User: The target is a copper chaperone from Burkholderiales: MNTEHTFQVPDLSCGHCVASVTKALAPLGAQVQADPTTKQVRVSAPESVGRDRLVQALQAAGYPPAEG
The starting antibody Fv, with heavy (HC) and light (LC) chains each numbered sequentially, is: VH: QVQLPESGPRLVKPSETLSLTCSVSGESIRNDNYAWTWIRQHPGKGLEWIGNIFYLGNTFYSPSLKTRLTISIDTSKNQFYLRLNSATAADTAVYYCARILYNYDGGKNPIFYMDVWGQGTTVTVSS VL: DIVMTQSPLSLPVTPGEPASISCRSSQSLLDPRGLNLLDWYLQKPGQSPQLLIYLASNRASGVPDRFSGSGSGTYFTLKISRVEAEDVGVYYCMQDMVPPDTFGQGTKVEIK

The predicted pose of the binder on its target:
């Protein structure tokens, strides 16, 4: 069962940034829909993957999500 | 000590499916620090990336091959696979499997490079 | 796709002399962390490729000090300070910034 998460990622500025974010979350089994115009990243991930784990992966890839 | 032997038919007829297996030995394929990749090299030419798979099933495919390409994984057999439908002479190449290390353990600098390669298998597509 | 262009494509060298290979990318390989997602591989005659340099400038384990990588953004250089006979083969740069991963055409280094 997958859980949905939504993030605001201010540094998401272009199409290849979307590819980079998608690749960073792939090890976690996540499916990613990202919009560089709105800076929104929607993530569908296995229930066992907590939100903190997704945040860590985004931060490590250089795309830290905003808290607001 | 990690080895990635490739196996499969060496001759494929045009229009048939090219199928290869990469058998991983010396470690478990169930590892979130790695991705598994196929690379090919046409006769007398350079290297061409085919695609990657992560052990939970996420795949990334070369756009030029995407419509014919399936990469899959069987963690219970410690193997991952390449299927390329509708083979043509242009698919004749040496095929390599490789391990991508990306150091996912939550480190500050995840890195992605192919640190272990198989020995390669030649596949000829000929009528 | 990011196009990787290597120069030269053929590089005959005399043993003991330096060698330099360049790699140019059609887009910047500098990621938000400040890392250049550019690797170098060597394929010796009859062998599989092997990693030499990762993230533009870091030597892989077991790679001799005579190999060094430099560059940033769209232009990168691999240097061999003193070429040895075992260094013959084809050198490839590769980018991992944006799928599909793409290689340069290769630079064939051979003893003249």
């Amino acid at each position: 069962m997958n859980t949905e998460h939504t993030f605001q990622v201010p540094d998401l500025s272009c199409g290849h940034c979307v590819a980079s974010v998608t690749k960073a979350l792939a090890p976690l089994g996540a499916q990613v829909q990202a919009d560089p115009t709105t800076k929104q990243v929607r993530v569908s991930a296995p229930e066992s993957v907590g939100r903190d784990r997704l945040v860590q992966a985004l931060q490590a890839a250089g795309y830290p999500p905003a808290e607001g | 000590q990690v080895q990635l032997p490739e196996s499969g038919p060496r001759l494929v007829k045009p229009s048939e499916t090219l199928s290869l297996t990469c058998s991983v030995s010396g470690e478990s394929i169930r590892n979130d620090n790695y991705a598994w990749t196929w690379i090919r090299q046409h006769p007398g030419k350079g290297l061409e990336w085919i695609g990657n798979i992560f052990y939970l099933g996420n795949t990334f495919y070369s756009p030029s091959l995407k419509t014919r390409l399936t990469i899959s994984i069987d963690t219970s057999k410690n193997q991952f696979y390449l299927r390329l439908n509708s083979a043509t002479a242009a698919d004749t190449a040496v095929y390599y499997c490789a391990r991508i290390l990306y150091n996912y353990d939550g480190g500050k600098n995840p890195i992605f490079y192919m640190d272990v390669w198989g020995q390669g298998t030649t596949v000829t597509v000929s009528s | 796709d990011i196009v990787m262009t290597q120069s030269p494509l053929s590089l005959p060298v005399t043993p003991g002399e330096p060698a330099s290979i360049s790699c140019r990318s059609s887009q910047s390989l500098l990621d938000p962390r400040g890392l250049n997602l550019l690797d170098w591989y060597l394929q010796k005659p009859g062998q599989s490729p092997q990693l030499l340099i990762y993230l533009a400038s870091n030597r892989a384990s077991g790679v001799p000090d005579r190999f060094s990588g430099s560059g940033s953004g769209t232009y990168f250089t691999l240097k061999i300070s003193r070429v040895e006979a075992e260094d013959v083969g084809v050198y490839y740069c590769m980018q991992d910034m944006v799928p599909p991963d793409t290689f340069g055409q290769g630079t064939k280094v051979e003893i003249k």

Advisor: All structures and binding effects discussed here are computed predictions, not measurements.

User: What's the effect of HC L56->W/F60->H with LC R33->E/P99->Y on binding?

Advisor: Strongly negative, as predicted, so the starting design remains the current lead. There, HC L56 rests on target L28 and G29, and HC F60 covers target T22, K23 and A26. LC R33 hydrogen-bonds to the target's A60 backbone, and LC P99 meets target A19. The variant has no reliable pose, so no single mutation can be blamed.

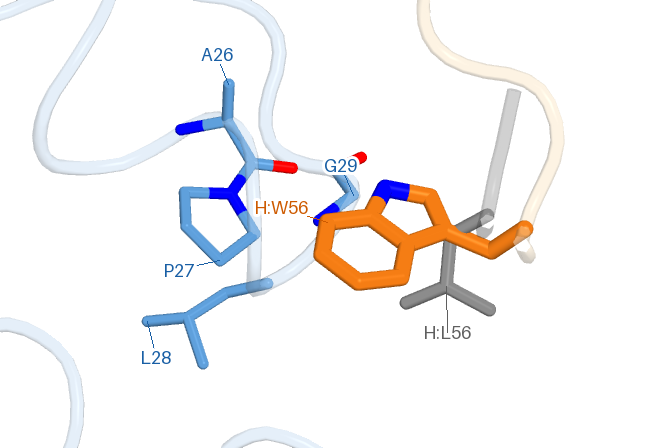
HC L56->W is overlaid on the earlier pose, with the old side chain gray, the new one orange and target A26 to G29 blue. Dashes in these pictures mark polar contacts in a single prediction; the text follows the consensus of the predictions, so the two can differ.

User: Does HC Y34->R/P110->M outperform the current lead?

Advisor: Yes, it is predicted to, and both mutations carry forward. HC P110 only grazes target A60 and A61, whereas methionine lies against target A24, A57 and A60 and makes a backbone-to-backbone hydrogen bond with A60. A flexible, nonpolar side chain plausibly suits this alanine-rich patch. HC 34 has no steady contact either way, though its contribution isn't separated out.

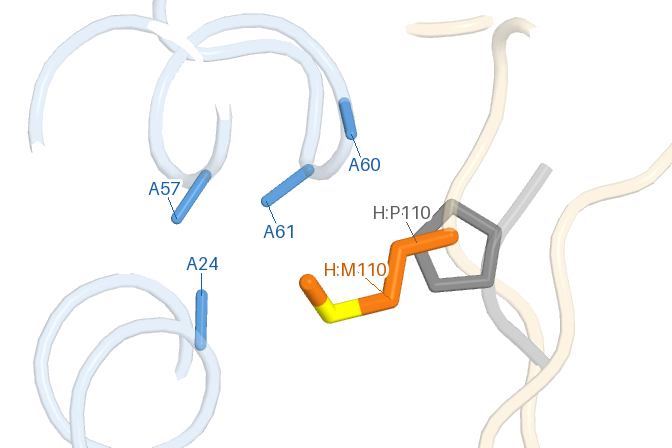
HC P110->M is shown with target A24, A57, A60 and A61.

User: Does HC N58->A hurt binding?

Advisor: Yes, it hurts predicted binding. Asparagine touches target A26 and G29 and hydrogen-bonds to the A30 backbone. Alanine keeps only the A26 contact, probably because it lacks both the reach and the amide.

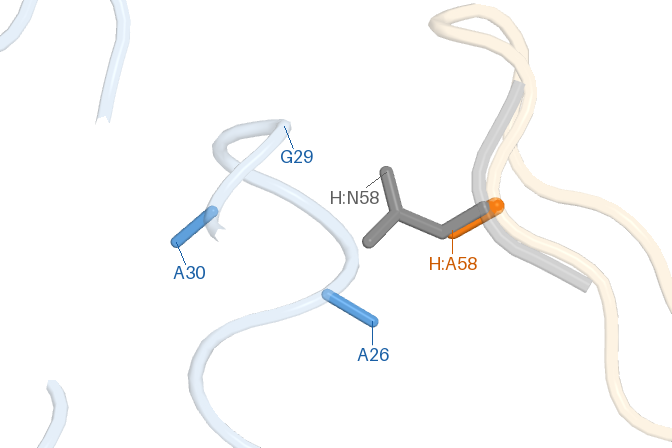
HC N58->A is shown with target A26, G29 and A30.

User: HC D32->W with LC V98->S: good idea or bad idea?

Advisor: Bad idea; modelled binding drops. Tryptophan settles on target P27, which aspartate hardly reaches, and serine adds a hydrogen bond to target H16 while keeping valine's contact there. These apparent gains don't explain the decline.

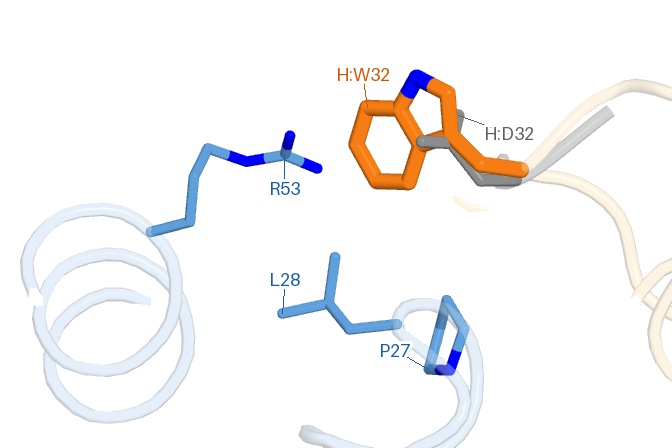
HC D32->W appears beside target P27, L28 and R53.

User: Is HC F54->E/F112->D worse than the current lead?

Advisor: Yes, far worse by prediction, with no dependable pose. In the lead, HC F54 sits on target A26 and P27, and HC F112 against target K23. Burying carboxylates where the rings sit is probably costly, even near a lysine.

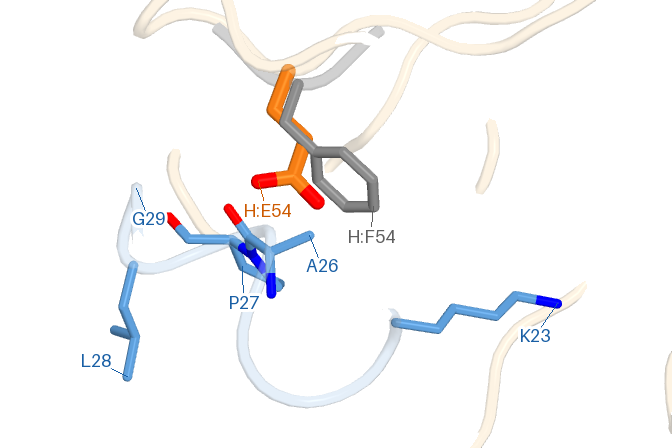
HC F54->E is overlaid on the earlier pose near target A26 and P27.

User: With LC R33->N, would the binder hold on more firmly?

Advisor: No, much less firmly in the model. Asparagine keeps the hydrogen bond to the target's A60 backbone but loses arginine's packing against target A61 and G62. The pose shifts, and HC L56 and N58 lose contacts too. Arginine's long side chain seems to help seat the whole antibody.

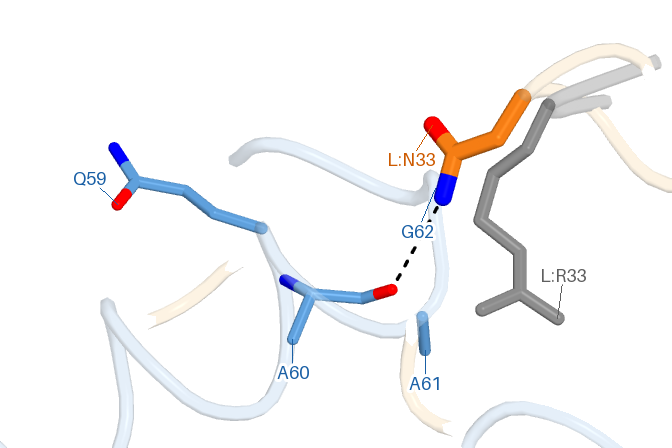
LC R33->N is shown with target Q59 to G62.

User: How does HC N58->Y/F112->Y affect binding?

Advisor: Very negatively, by prediction. HC Y58 spreads over target G29, A30 and Q31 but gives up the A26 contact and the A30 hydrogen bond. HC 112 still meets target K23. The lost bond is a plausible cause, echoing the alanine variant, but neither mutation is isolated.

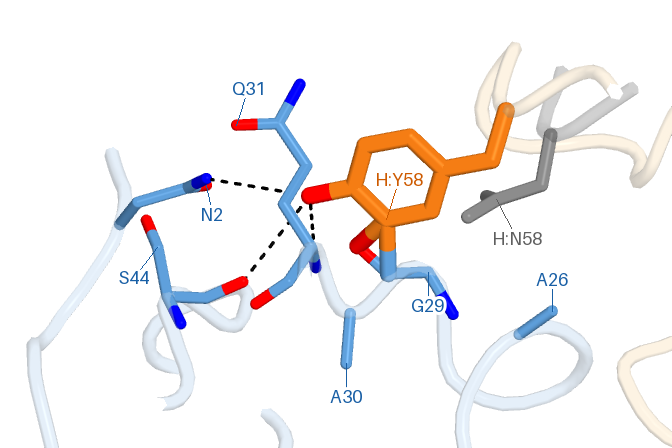
HC N58->Y appears with target A26, G29, A30 and Q31.

User: Does LC R33->Y/D96->Q outperform the current lead?

Advisor: No, it is expected to underperform. Tyrosine bonds to the backbone of target A61 instead of A60 and loses arginine's packing, while glutamine adds a hydrogen bond to target K23. The pose moves, trading some HC contacts for others, so the new bonds may come at the expense of overall fit.

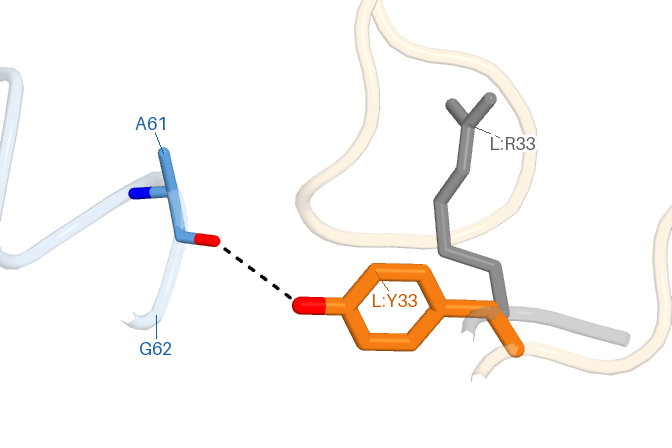
LC R33->Y is shown near target A61 and G62, with the old binder laid onto the new pose.

User: Does HC F112->V hurt binding?

Advisor: No, it helps in the model, and this design becomes the current lead. Phenylalanine leans on target K23, whereas valine has no steady target contact. Contacts alone don't explain the gain; perhaps a smaller nonpolar residue eases crowding around the lysine.

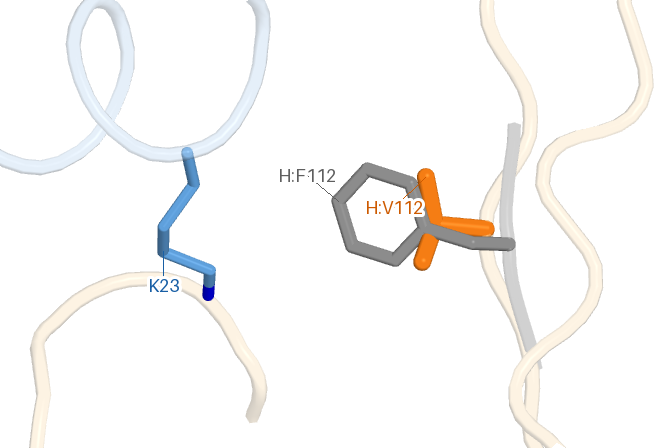
HC F112->V is shown with target K23.

User: HC D32->E with LC N36->S/A60->F/M97->L: good or bad for binding?

Advisor: Good; predicted affinity rises, and all four mutations join the current lead. LC M97 merely brushes target H16 and S20, while leucine packs against H16 and its backbone hydrogen-bonds to S20. HC 32 keeps a salt bridge with target R53, and LC 36 and 60 make no steady contact before or after. Better seating at LC 97 may contribute, but the credit belongs to the set.

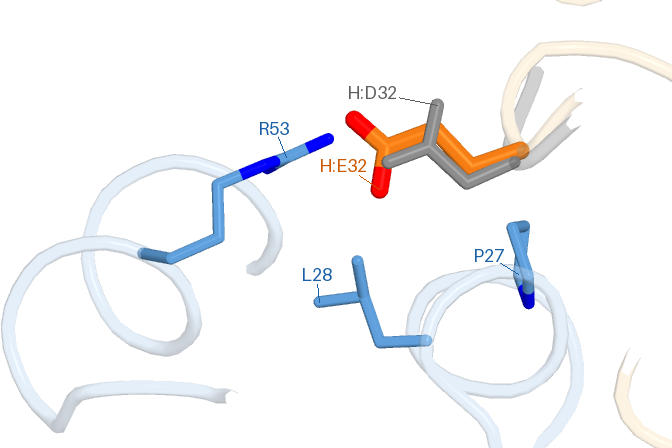
HC D32->E appears beside target P27, L28 and R53.

User: Is HC E32->L with LC L97->Y worse than the current lead?

Advisor: No, they're predicted to be comparable, and the lead stays. HC 32 loses its salt bridge with target R53. LC Y97 touches target H16 and S20 without the backbone hydrogen bond. A salt bridge gained between LC D101 and target K23 may offset these losses.

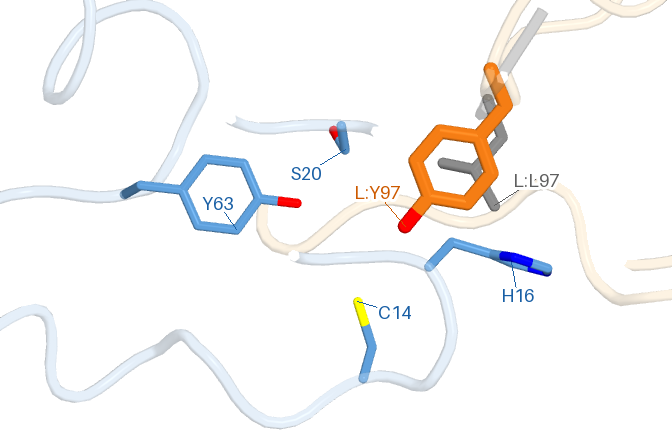
LC L97->Y is shown with target C14, H16, S20 and Y63.

User: Would HC L56->V give a firmer hold?

Advisor: No, the computed hold is weaker. Leucine spans target L28 and G29, but valine reaches only G29. HC N58 also loses target A26, and HC F60 loses target K23, suggesting that the shorter side chain unsettles its neighbours.

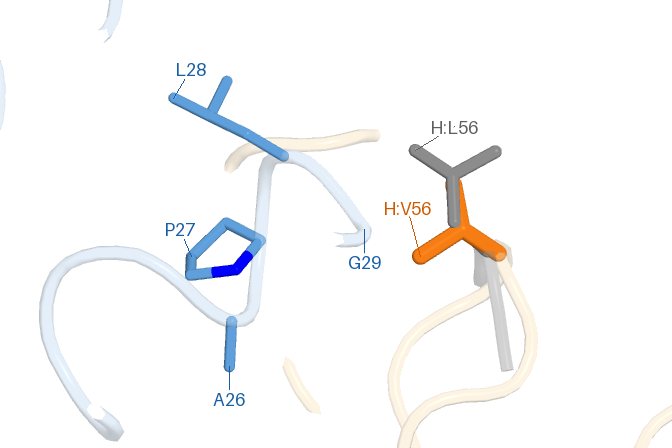
HC L56->V is shown with target A26 to G29.

User: What's the effect of HC E32->I/Y102->M with LC D96->G/L97->Y?

Advisor: Sharply negative in the prediction. In the lead, HC E32 pairs with target R53, HC Y102 rests on target P27, and the LC D96 and L97 backbones bond to target K23 and S20. No trustworthy pose emerges to explain the drop. Since similar changes at HC 32 and LC 97 are tolerated together, suspicion falls on the lost ring or glycine's flexibility.

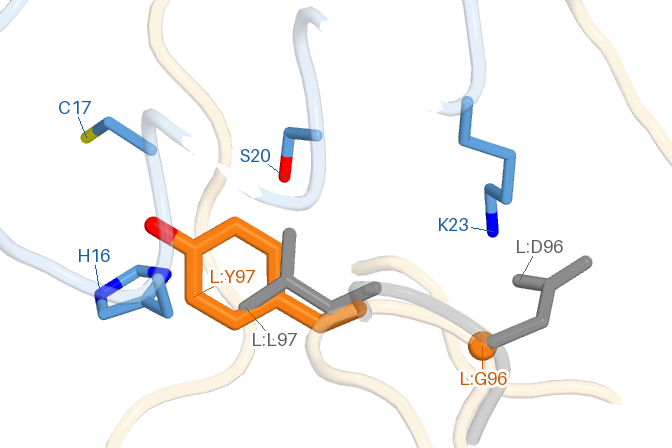
LC D96->G/L97->Y is overlaid on the earlier pose near target H16, S20 and K23.

User: Does LC D31->G/D96->T beat the current lead?

Advisor: No, its modelled binding is weaker. Threonine keeps the backbone bond to target K23, and glycine loses only a faint touch on target A61. Elsewhere, HC Y102 gains target K23, but HC M110 loses its packing and hydrogen bond with target A60, and LC R33 slips off target A61. The harm may therefore be indirect.

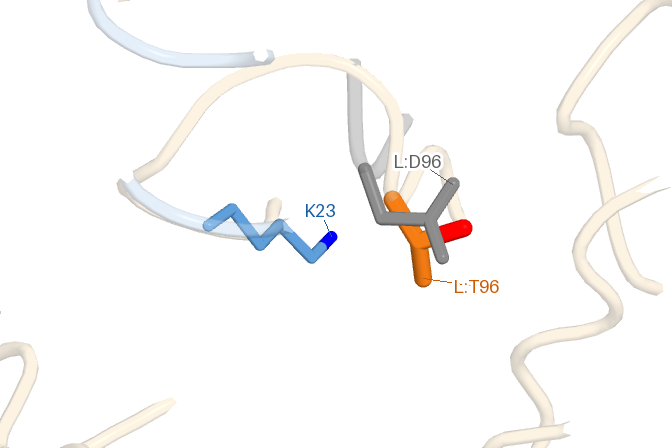
LC D96->T is shown with target K23.

User: Does HC E32->D with LC R33->L hurt binding?

Advisor: Yes, predicted binding falls steeply. Aspartate keeps the salt bridge to target R53 and adds contact with L28. Leucine touches only target G62, losing A61 and the A60 hydrogen bond. HC L56 and N58 shed the same contacts as with LC R33->N, making arginine's removal the likelier cause.

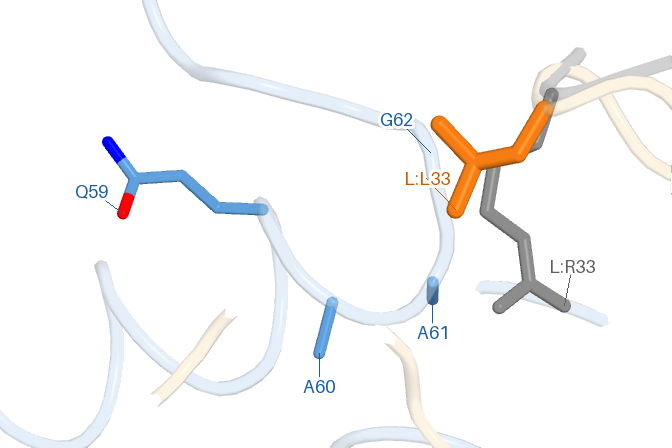
LC R33->L appears with target Q59 to G62.

User: HC F54->L/N58->R/Y104->D with LC P32->F: good idea or bad?

Advisor: Bad; computed binding drops greatly, and the pose is uncertain. In the lead, HC F54 and N58 grip the target between A26 and A30, HC Y104 meets target A60, and LC P32 lies on target G62 and Y63. Both patches are disturbed at once, so the cause is unresolved.

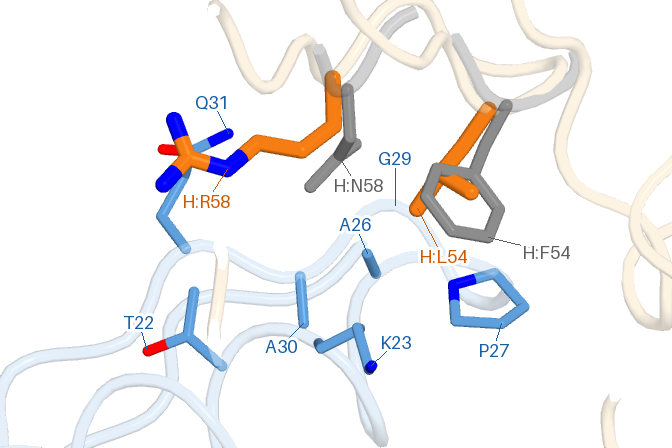
HC F54->L/N58->R is overlaid on the earlier pose near target A26, P27, G29 and A30.

User: Is HC F54->R worse than the current lead?

Advisor: Yes, it is predicted to be much worse, with no reliable pose. Phenylalanine covers target A26 and P27, whose nonpolar side chains offer nothing to a charge. That mismatch would also fit the design carrying glutamate here.

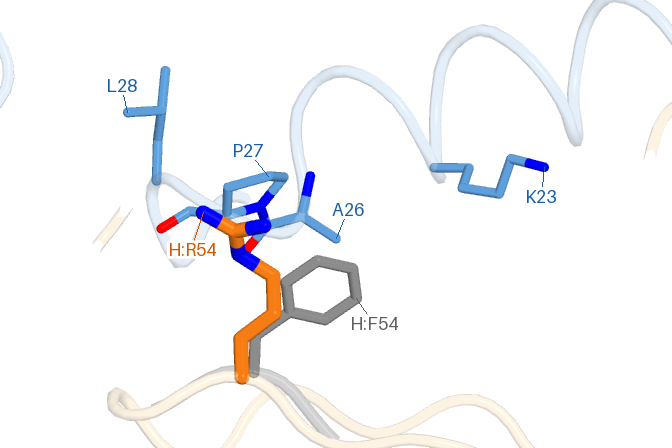
HC F54->R is overlaid on the earlier pose near target K23, A26, P27 and L28.

User: Which design is best overall?

Advisor: The one carrying HC D32->E/Y34->R/P110->M/F112->V and LC N36->S/A60->F/M97->L. It is predicted to bind far better than the start, with a confidently modelled interface.

Its sequence is: VH: QVQLPESGPRLVKPSETLSLTCSVSGESIRNENRAWTWIRQHPGKGLEWIGNIFYLGNTFYSPSLKTRLTISIDTSKNQFYLRLNSATAADTAVYYCARILYNYDGGKNMIVYMDVWGQGTTVTVSS VL: DIVMTQSPLSLPVTPGEPASISCRSSQSLLDPRGLSLLDWYLQKPGQSPQLLIYLASNRFSGVPDRFSGSGSGTYFTLKISRVEAEDVGVYYCMQDLVPPDTFGQGTKVEIK

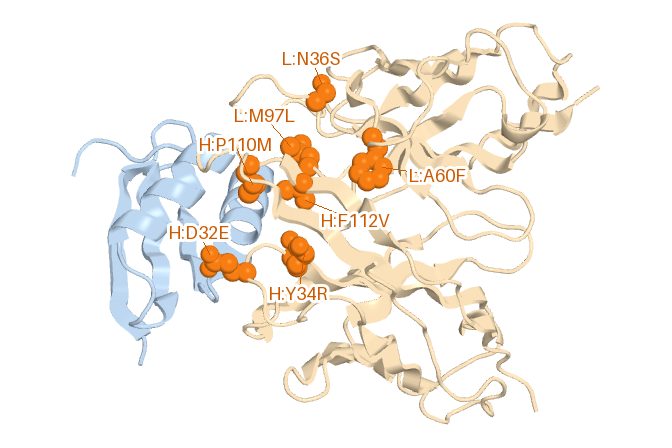
The final complex shows the target in pale blue and the binder in pale orange, with mutated side chains as orange spheres.

User: What does this target want from a binder?

Advisor: The predictions favor nonpolar packing on its small residues, combined with hydrogen bonds to its backbone. Along target A26 to A30, that means a hydrophobic ring at HC 54, leucine's reach at HC 56 and asparagine's amide at HC 58, with HC F60 and Y102 alongside. Around target A60 to G62, it means arginine at LC 33, which both bonds and packs.

Methionine at HC 110 and leucine at LC 97 also look useful, though each arrives with other mutations. Near target K23, valine is preferred to phenylalanine at HC 112, while the salt bridge from HC 32 to target R53 appears replaceable.

The predictions argue against putting charge at HC 54, shortening HC 56, or replacing HC N58 or LC R33. They also warn against judging a mutation by the contacts it adds, since the fit of the whole interface seems to matter more.